Reading an antibody interface with holo-[acyl-carrier-protein] synthase

The target is holo-[acyl-carrier-protein] synthase from Synergistales. Its binding site is a mostly helical surface with a short stretch of loop, where charged and hydrophobic side chains lie close together.

The target sequence is: MVLGIGVDLCDIARMRNAVARDGFAARVFSDGEIKYAEGKSDSAAHYAAAFAAKEALAKAGGWGLGSMGLDSCEVVRTERGPRFDFSEKFRLRLDSEGIKNVFLSISHESGMAVAMVVLEG

The starting binder, an antibody Fv, is: VH: QVQLVQSGAEVKKPGSSVKVSCKASGGNFEDYEISWVRQAPGQGLEYLGYILIKFGKINYNEKFKGRVTITADKSTSTAYMELSSLRSEDTAVYYCARIDLFGFFSDNFFDVWGQGTMVTVSS VL: DVVMTQSPLSLPVTLGQPASISCRSSQSLLNKNGDSLLNWFQQRPGQSPRRLIYKASNRDSGVPDRFSGSGSGTDFTLKISRVEAEDVGVYYCMQNLKFPLTFGQGTKLEIK

Binder residues are marked VH or VL and numbered sequentially along each chain. All structures and outcomes here are computed, and none has been confirmed by experiment. Each variant is compared with the template, the best design so far.

VH Asp31 in CDR-H1 has no steady target contact, and VH Ile99 in CDR-H3 grazes target Arg21. Will tryptophan in place of Asp31 and tyrosine in place of Ile99 let the binder engage more strongly? No, less strongly, by prediction. The variant cannot be placed with confidence, so contacts offer no explanation.

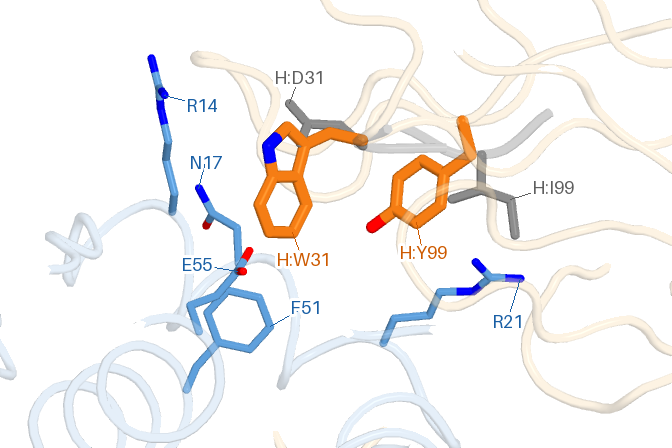
VH Trp31 and Tyr99 are shown with target Arg14, Asn17, Arg21, Phe51 and Glu55, with old side chains gray, new ones orange and target residues blue. Each close-up shows one of several predicted models, with close polar atoms joined by dashes; some don't hold up in repeat predictions, and the text doesn't count them.

VH Glu33 in CDR-H1 forms a salt bridge with target Arg21, while VH Leu101 in CDR-H3 rests against target Phe24. With aspartate in place of Glu33 and phenylalanine in place of Leu101, is the variant expected to keep, gain or lose binding? It is expected to lose binding. No reliable pose emerges; the shorter acid may lack reach, or the ring may crowd its neighbors.

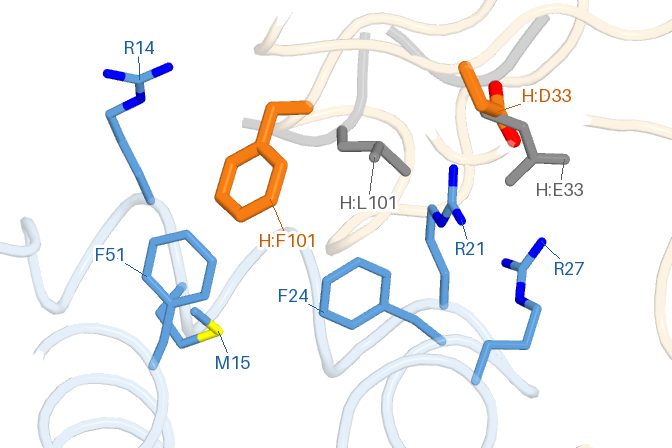
VH Asp33 and Phe101 are laid onto the template's pose beside target Arg14, Met15, Arg21, Phe24, Arg27 and Phe51.

VH Phe55 in CDR-H2 nestles among target Phe24, Val28, Phe51, Leu65 and Leu70. Suppose you could order tyrosine in place of Phe55, again with aspartate in place of VH Glu33: would it bind better or worse? Worse; predicted binding drops. The pose is uncertain, though burying a hydroxyl or shortening the salt-bridging acid could each be costly.

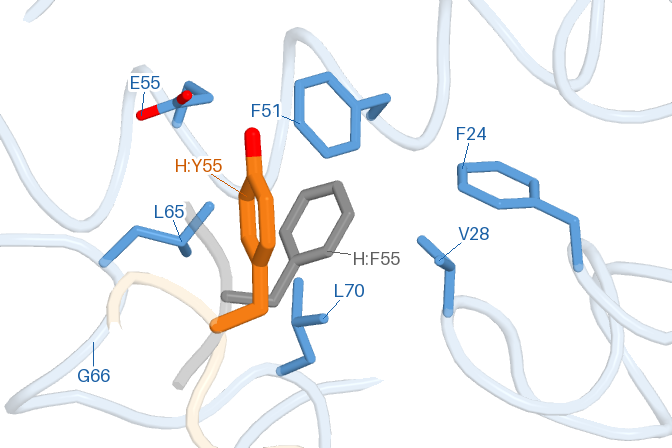
VH Tyr55 is shown with target Phe24, Val28, Phe51, Glu55, Leu65, Gly66 and Leu70.

VL Phe99 in CDR-L3 makes no consistent contact. Does tyrosine in place of Phe99 gain or lose affinity? It gains a great deal of predicted affinity, and this variant becomes the template. The tyrosine lies against target Arg27 and hydrogen-bonds to it, while VH Leu52 picks up Arg27 and VH Phe102 reaches target Ala18. The added hydroxyl probably anchors the arginine and helps seat the other loops.

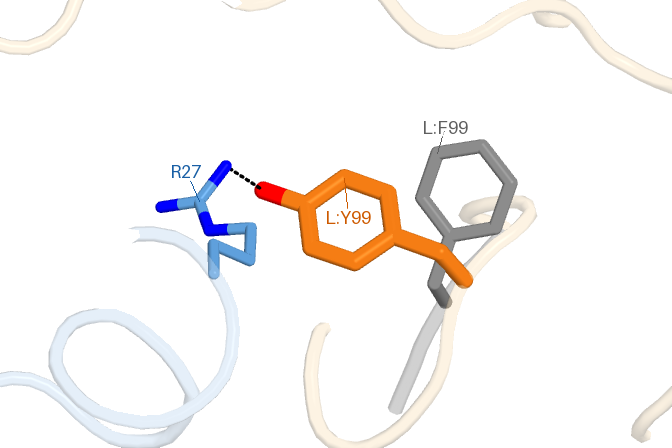
VL Tyr99 is shown with target Arg27.

In CDR-H3, VH Leu101 contacts target Phe24, and VH Phe105 brushes target Arg21. In what direction, if any, would valine in place of Leu101 and aspartate in place of Phe105 move binding? Upward in the prediction, so both join the template. Both residues make backbone hydrogen bonds to Arg21, and the valine retains Phe24. VH Tyr50 gains a hydrogen bond to target Arg27, and VH Leu52 shifts from Arg27 to Phe24. Smaller side chains may let the loop settle closer, though neither mutation can be credited alone.

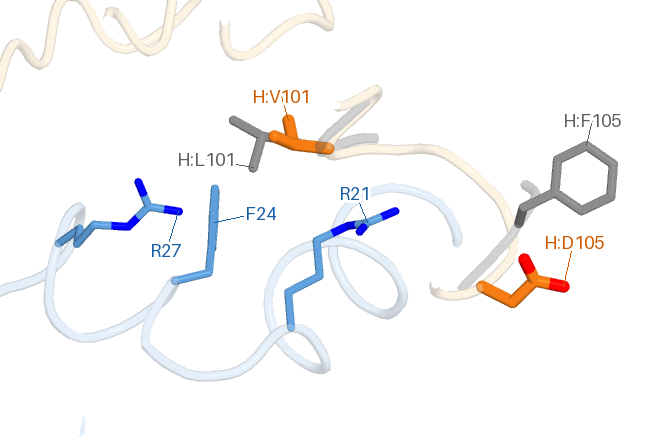
VH Val101 and Asp105 are shown with target Arg21, Phe24 and Arg27.

VH Lys54 in CDR-H2 leans on target Phe51, while VH Val101 holds target Arg21 and Phe24. Do tyrosine in place of Lys54 and tryptophan in place of Val101 do anything to binding? Yes, they greatly weaken it in the model. The tyrosine keeps Phe51, and the tryptophan spreads over target Arg21, Asp22, Phe24 and Arg27 but loses the backbone bond. Hydrogen bonds from VH Tyr50 to Arg27 and VH Gly103 to target Asn17 also vanish. Extra bulk seems a poor trade for them.

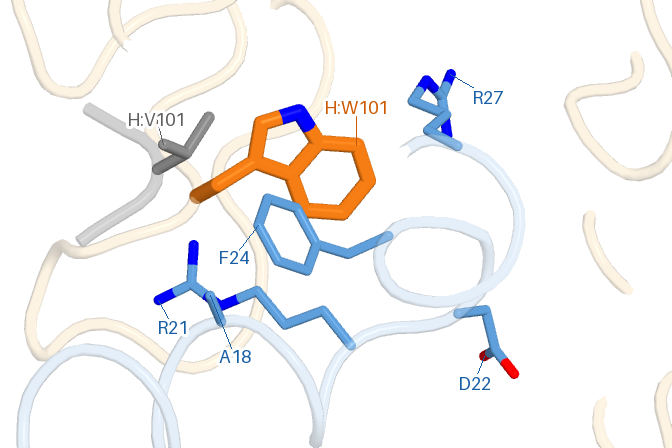
VH Trp101 is shown with target Ala18, Arg21, Asp22, Phe24 and Arg27.

In CDR-H3, VH Gly103 makes a backbone hydrogen bond to target Asn17, and VH Ser106 skims target Arg21. Will prolines in place of both let the binder engage more strongly? No, far less strongly, as computed. There is no dependable pose, but proline lacks glycine's flexibility and amide hydrogen, either of which position 103 may need.

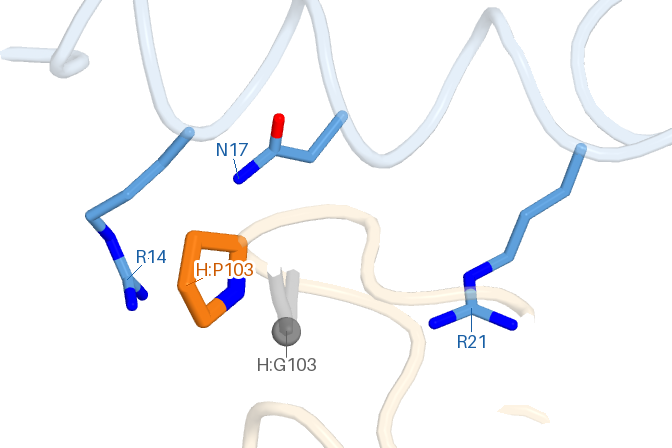
VH Pro103 is laid onto the template's pose beside target Arg14, Asn17 and Arg21.

VH Lys57 in CDR-H2 just reaches target Arg27, and VH Asp105 has its backbone bond to target Arg21. With tyrosine in place of each, should the variant keep, gain or lose binding? A large loss is expected. VH Tyr57 settles against Arg27, but VH Tyr105 finds no steady partner. Despite new contacts elsewhere, VH Val101 loses its bond to Arg21, and VL Asn31 its bond to target Asp22. A loosened grip on this target loop may be responsible.

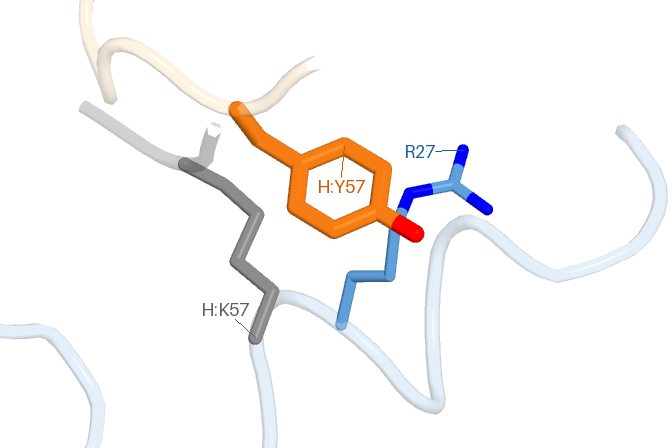
VH Tyr57 is shown with target Arg27.

VH Ile99 still only grazes target Arg21. If you ordered threonine in place of Ile99, would it bind better or worse? Neither; predicted binding is about the same, and the template stands. Threonine touches Arg21 just as lightly, and VH Phe55 loses target Leu70. Such a marginal position apparently tolerates another branched side chain.

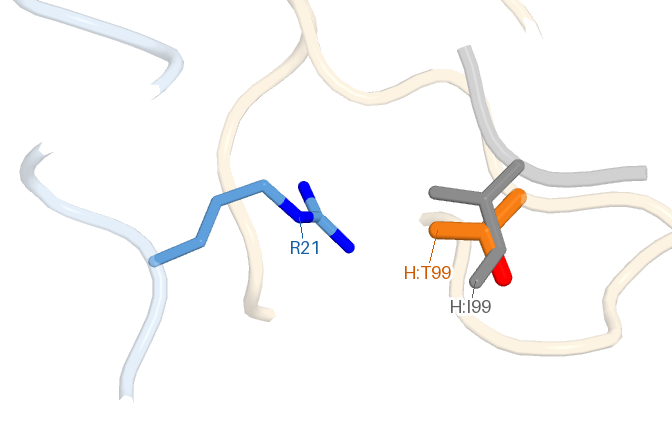
VH Thr99 is shown with target Arg21.

In CDR-H3, VH Phe104 scarcely meets target Asn17, and VH Ser106 skims target Arg21. Do prolines in place of both gain or lose affinity? They gain predicted affinity and enter the template. VH Pro104 remains peripheral, while VH Pro106 fits against target Ala20 and Arg21. The pair may stiffen the loop in a useful shape, which suggests that the earlier proline pair suffered from replacing VH Gly103.

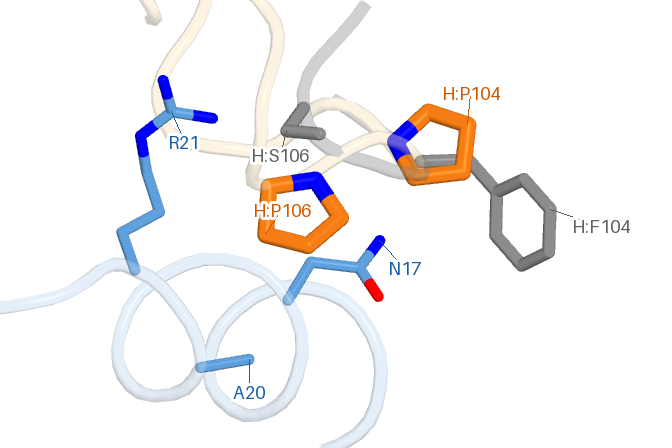
VH Pro104 and Pro106 are shown with target Asn17, Ala20 and Arg21.

VH Lys54 touches target Phe51 and sits near the like charge of target Arg14; VH Phe55 contacts target Phe24, Val28, Phe51 and Leu70. Which way would valine in place of Lys54 and lysine in place of Phe55 move binding? Sharply downward, by prediction. No trustworthy pose results, but putting a charge into that hydrophobic patch is a plausible cause.

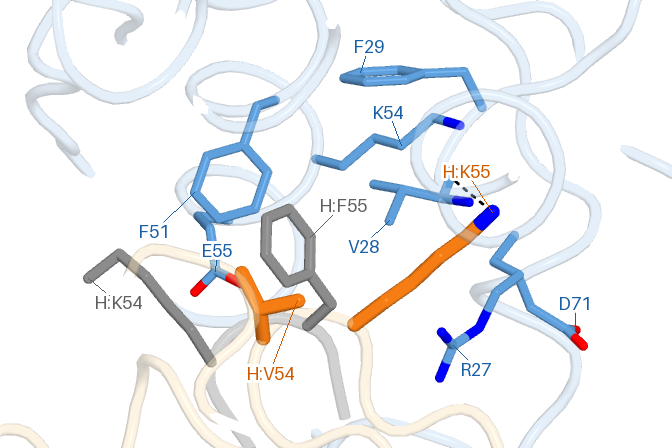
VH Val54 and Lys55 are shown with the target's Arg27, Val28, Phe29, Phe51, Lys54, Glu55 and Asp71.

VH Val101 rests on target Phe24, and VL Leu37 in CDR-L1 on target Asp22. Do isoleucine in place of Val101 and histidine in place of Leu37 affect binding at all? Not really; they are modelled as neutral and are not kept. Isoleucine adds target Ala18 and histidine hydrogen-bonds to Asp22, but VH Tyr50 loses its bond to target Arg27. The changes may cancel.

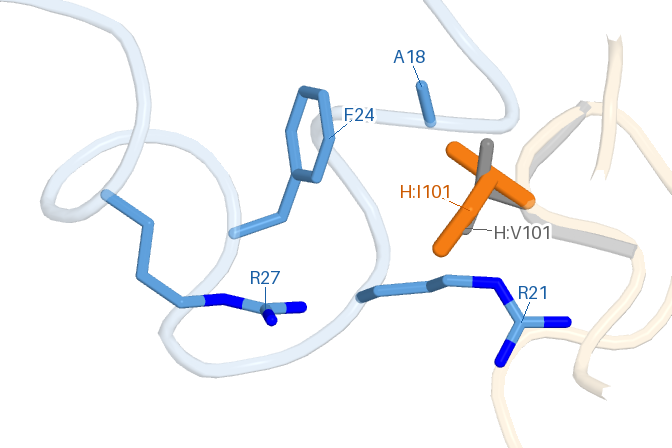
VH Ile101 is shown with target Ala18, Arg21, Phe24 and Arg27.

VH Lys54 still lies on target Phe51, close to positively charged target Arg14. Will phenylalanine in place of Lys54 let the binder engage more strongly? No, far less strongly in the prediction. The binder adopts a different pose, with the ring against target Arg14, Asn17 and Ala18. This position may need lysine's slender, flexible chain or its charge, despite the nearby arginine.

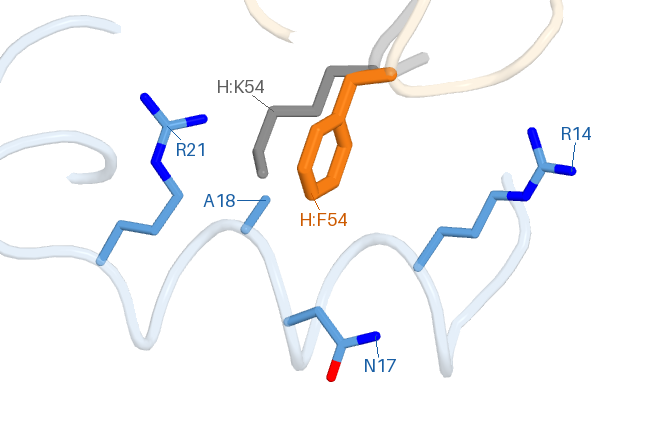
VH Phe54 is shown with target Arg14, Asn17, Ala18 and Arg21, with the template laid onto the new pose.

VH Asp105 makes a backbone hydrogen bond to target Arg21. With tryptophan in place of Asp105, should the variant keep, gain or lose binding? It is predicted to lose binding. Tryptophan makes no lasting contact, and VH Pro106 comes away from Arg21. Phenylalanine and tyrosine also lack the bond here, so large rings probably disturb the loop's fit.

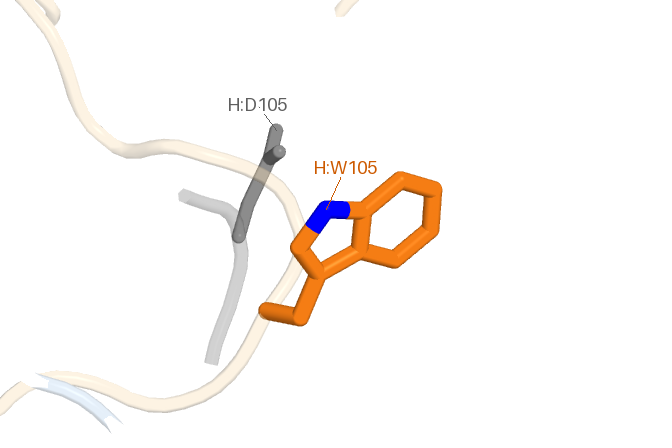
VH Trp105 is shown with no target residue close enough to draw.

VH Asp31 and Glu33 now form salt bridges with target Arg14 and Arg27, respectively. Would a variant with serine in place of Asp31 and glycine in place of Glu33 bind better or worse? Much worse, as computed. Its pose is unresolved, but removing both acids likely costs attraction to the arginines.

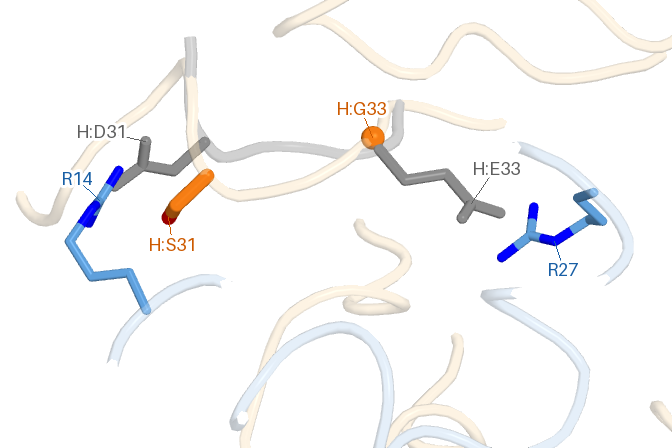
VH Ser31 and Gly33 are laid onto the template's pose beside target Arg14 and Arg27.

VH Lys57 lightly touches target Arg27 and Leu70, and VH Asp100 in CDR-H3 brushes target Arg21. Do arginine in place of Lys57 and leucine in place of Asp100 gain or lose affinity? They lose much predicted affinity. The arginine bonds to the backbone of Arg27 and forms a salt bridge with target Asp71, but the leucine has no stable contact. VH Phe102 loses its backbone bond to target Asn17, and VH Pro106 leaves Arg21. The aspartate may help shape CDR-H3, though the pair cannot establish that.

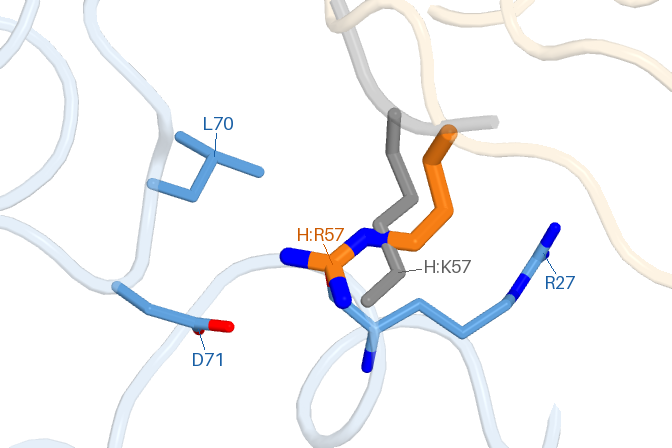
VH Arg57 is shown with target Arg27, Leu70 and Asp71.

VH Phe55 occupies its hydrophobic patch, and VL Leu37 touches target Asp22. In what direction would methionine in place of Phe55 and asparagine in place of Leu37 move binding? Predicted binding stays about level, and the template is unchanged. Methionine keeps target Phe24, Val28 and Phe51 but not Leu70, and asparagine hydrogen-bonds to Asp22. VH Phe102 gains packing while VH Pro106 loses it. Methionine seems hydrophobic enough to stand in for the ring.

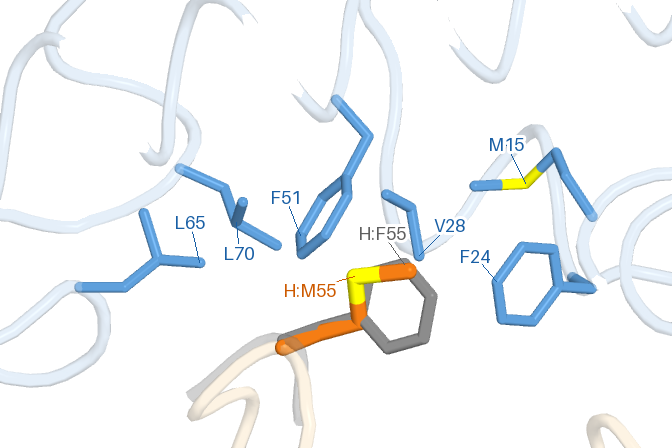
VH Met55 is shown with target Met15, Phe24, Val28, Phe51, Leu65 and Leu70.

The best design carries VL Tyr99 with VH Val101, Pro104, Asp105 and Pro106. It is predicted to bind far better than the start, with a confidently modelled interface.

Its sequence is: VH: QVQLVQSGAEVKKPGSSVKVSCKASGGNFEDYEISWVRQAPGQGLEYLGYILIKFGKINYNEKFKGRVTITADKSTSTAYMELSSLRSEDTAVYYCARIDVFGPDPDNFFDVWGQGTMVTVSS VL: DVVMTQSPLSLPVTLGQPASISCRSSQSLLNKNGDSLLNWFQQRPGQSPRRLIYKASNRDSGVPDRFSGSGSGTDFTLKISRVEAEDVGVYYCMQNLKYPLTFGQGTKLEIK

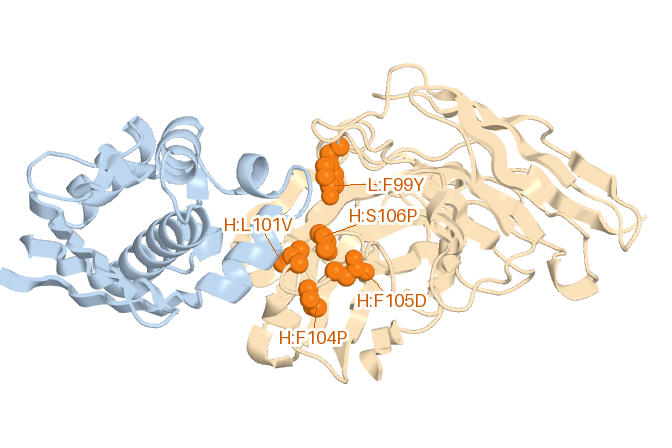
The whole complex shows the target in pale blue, the binder in pale orange and the side chains that differ from the start as orange spheres.

The predictions favor polar partners for the target's arginines: tyrosines at VL 99 and VH 50 and glutamate at VH 33 for Arg27, aspartate at VH 31 for Arg14, and backbone bonds from VH Asp105 and Asn108 for Arg21. Around target Phe24, they favor phenylalanine or perhaps methionine at VH 55 and a compact, branched side chain at VH 101. They also favor retaining VH Lys54, and a CDR-H3 with Phe102 against target Arg14 and Ala18, glycine at 103 and prolines at 104 and 106.

They disfavor aromatic rings at VH 54 and 105. On the weaker evidence of paired mutations, they also disfavor rings at VH 101, polar groups at VH 55, proline at VH 103 and loss of the acids at VH 31, 33 and 100.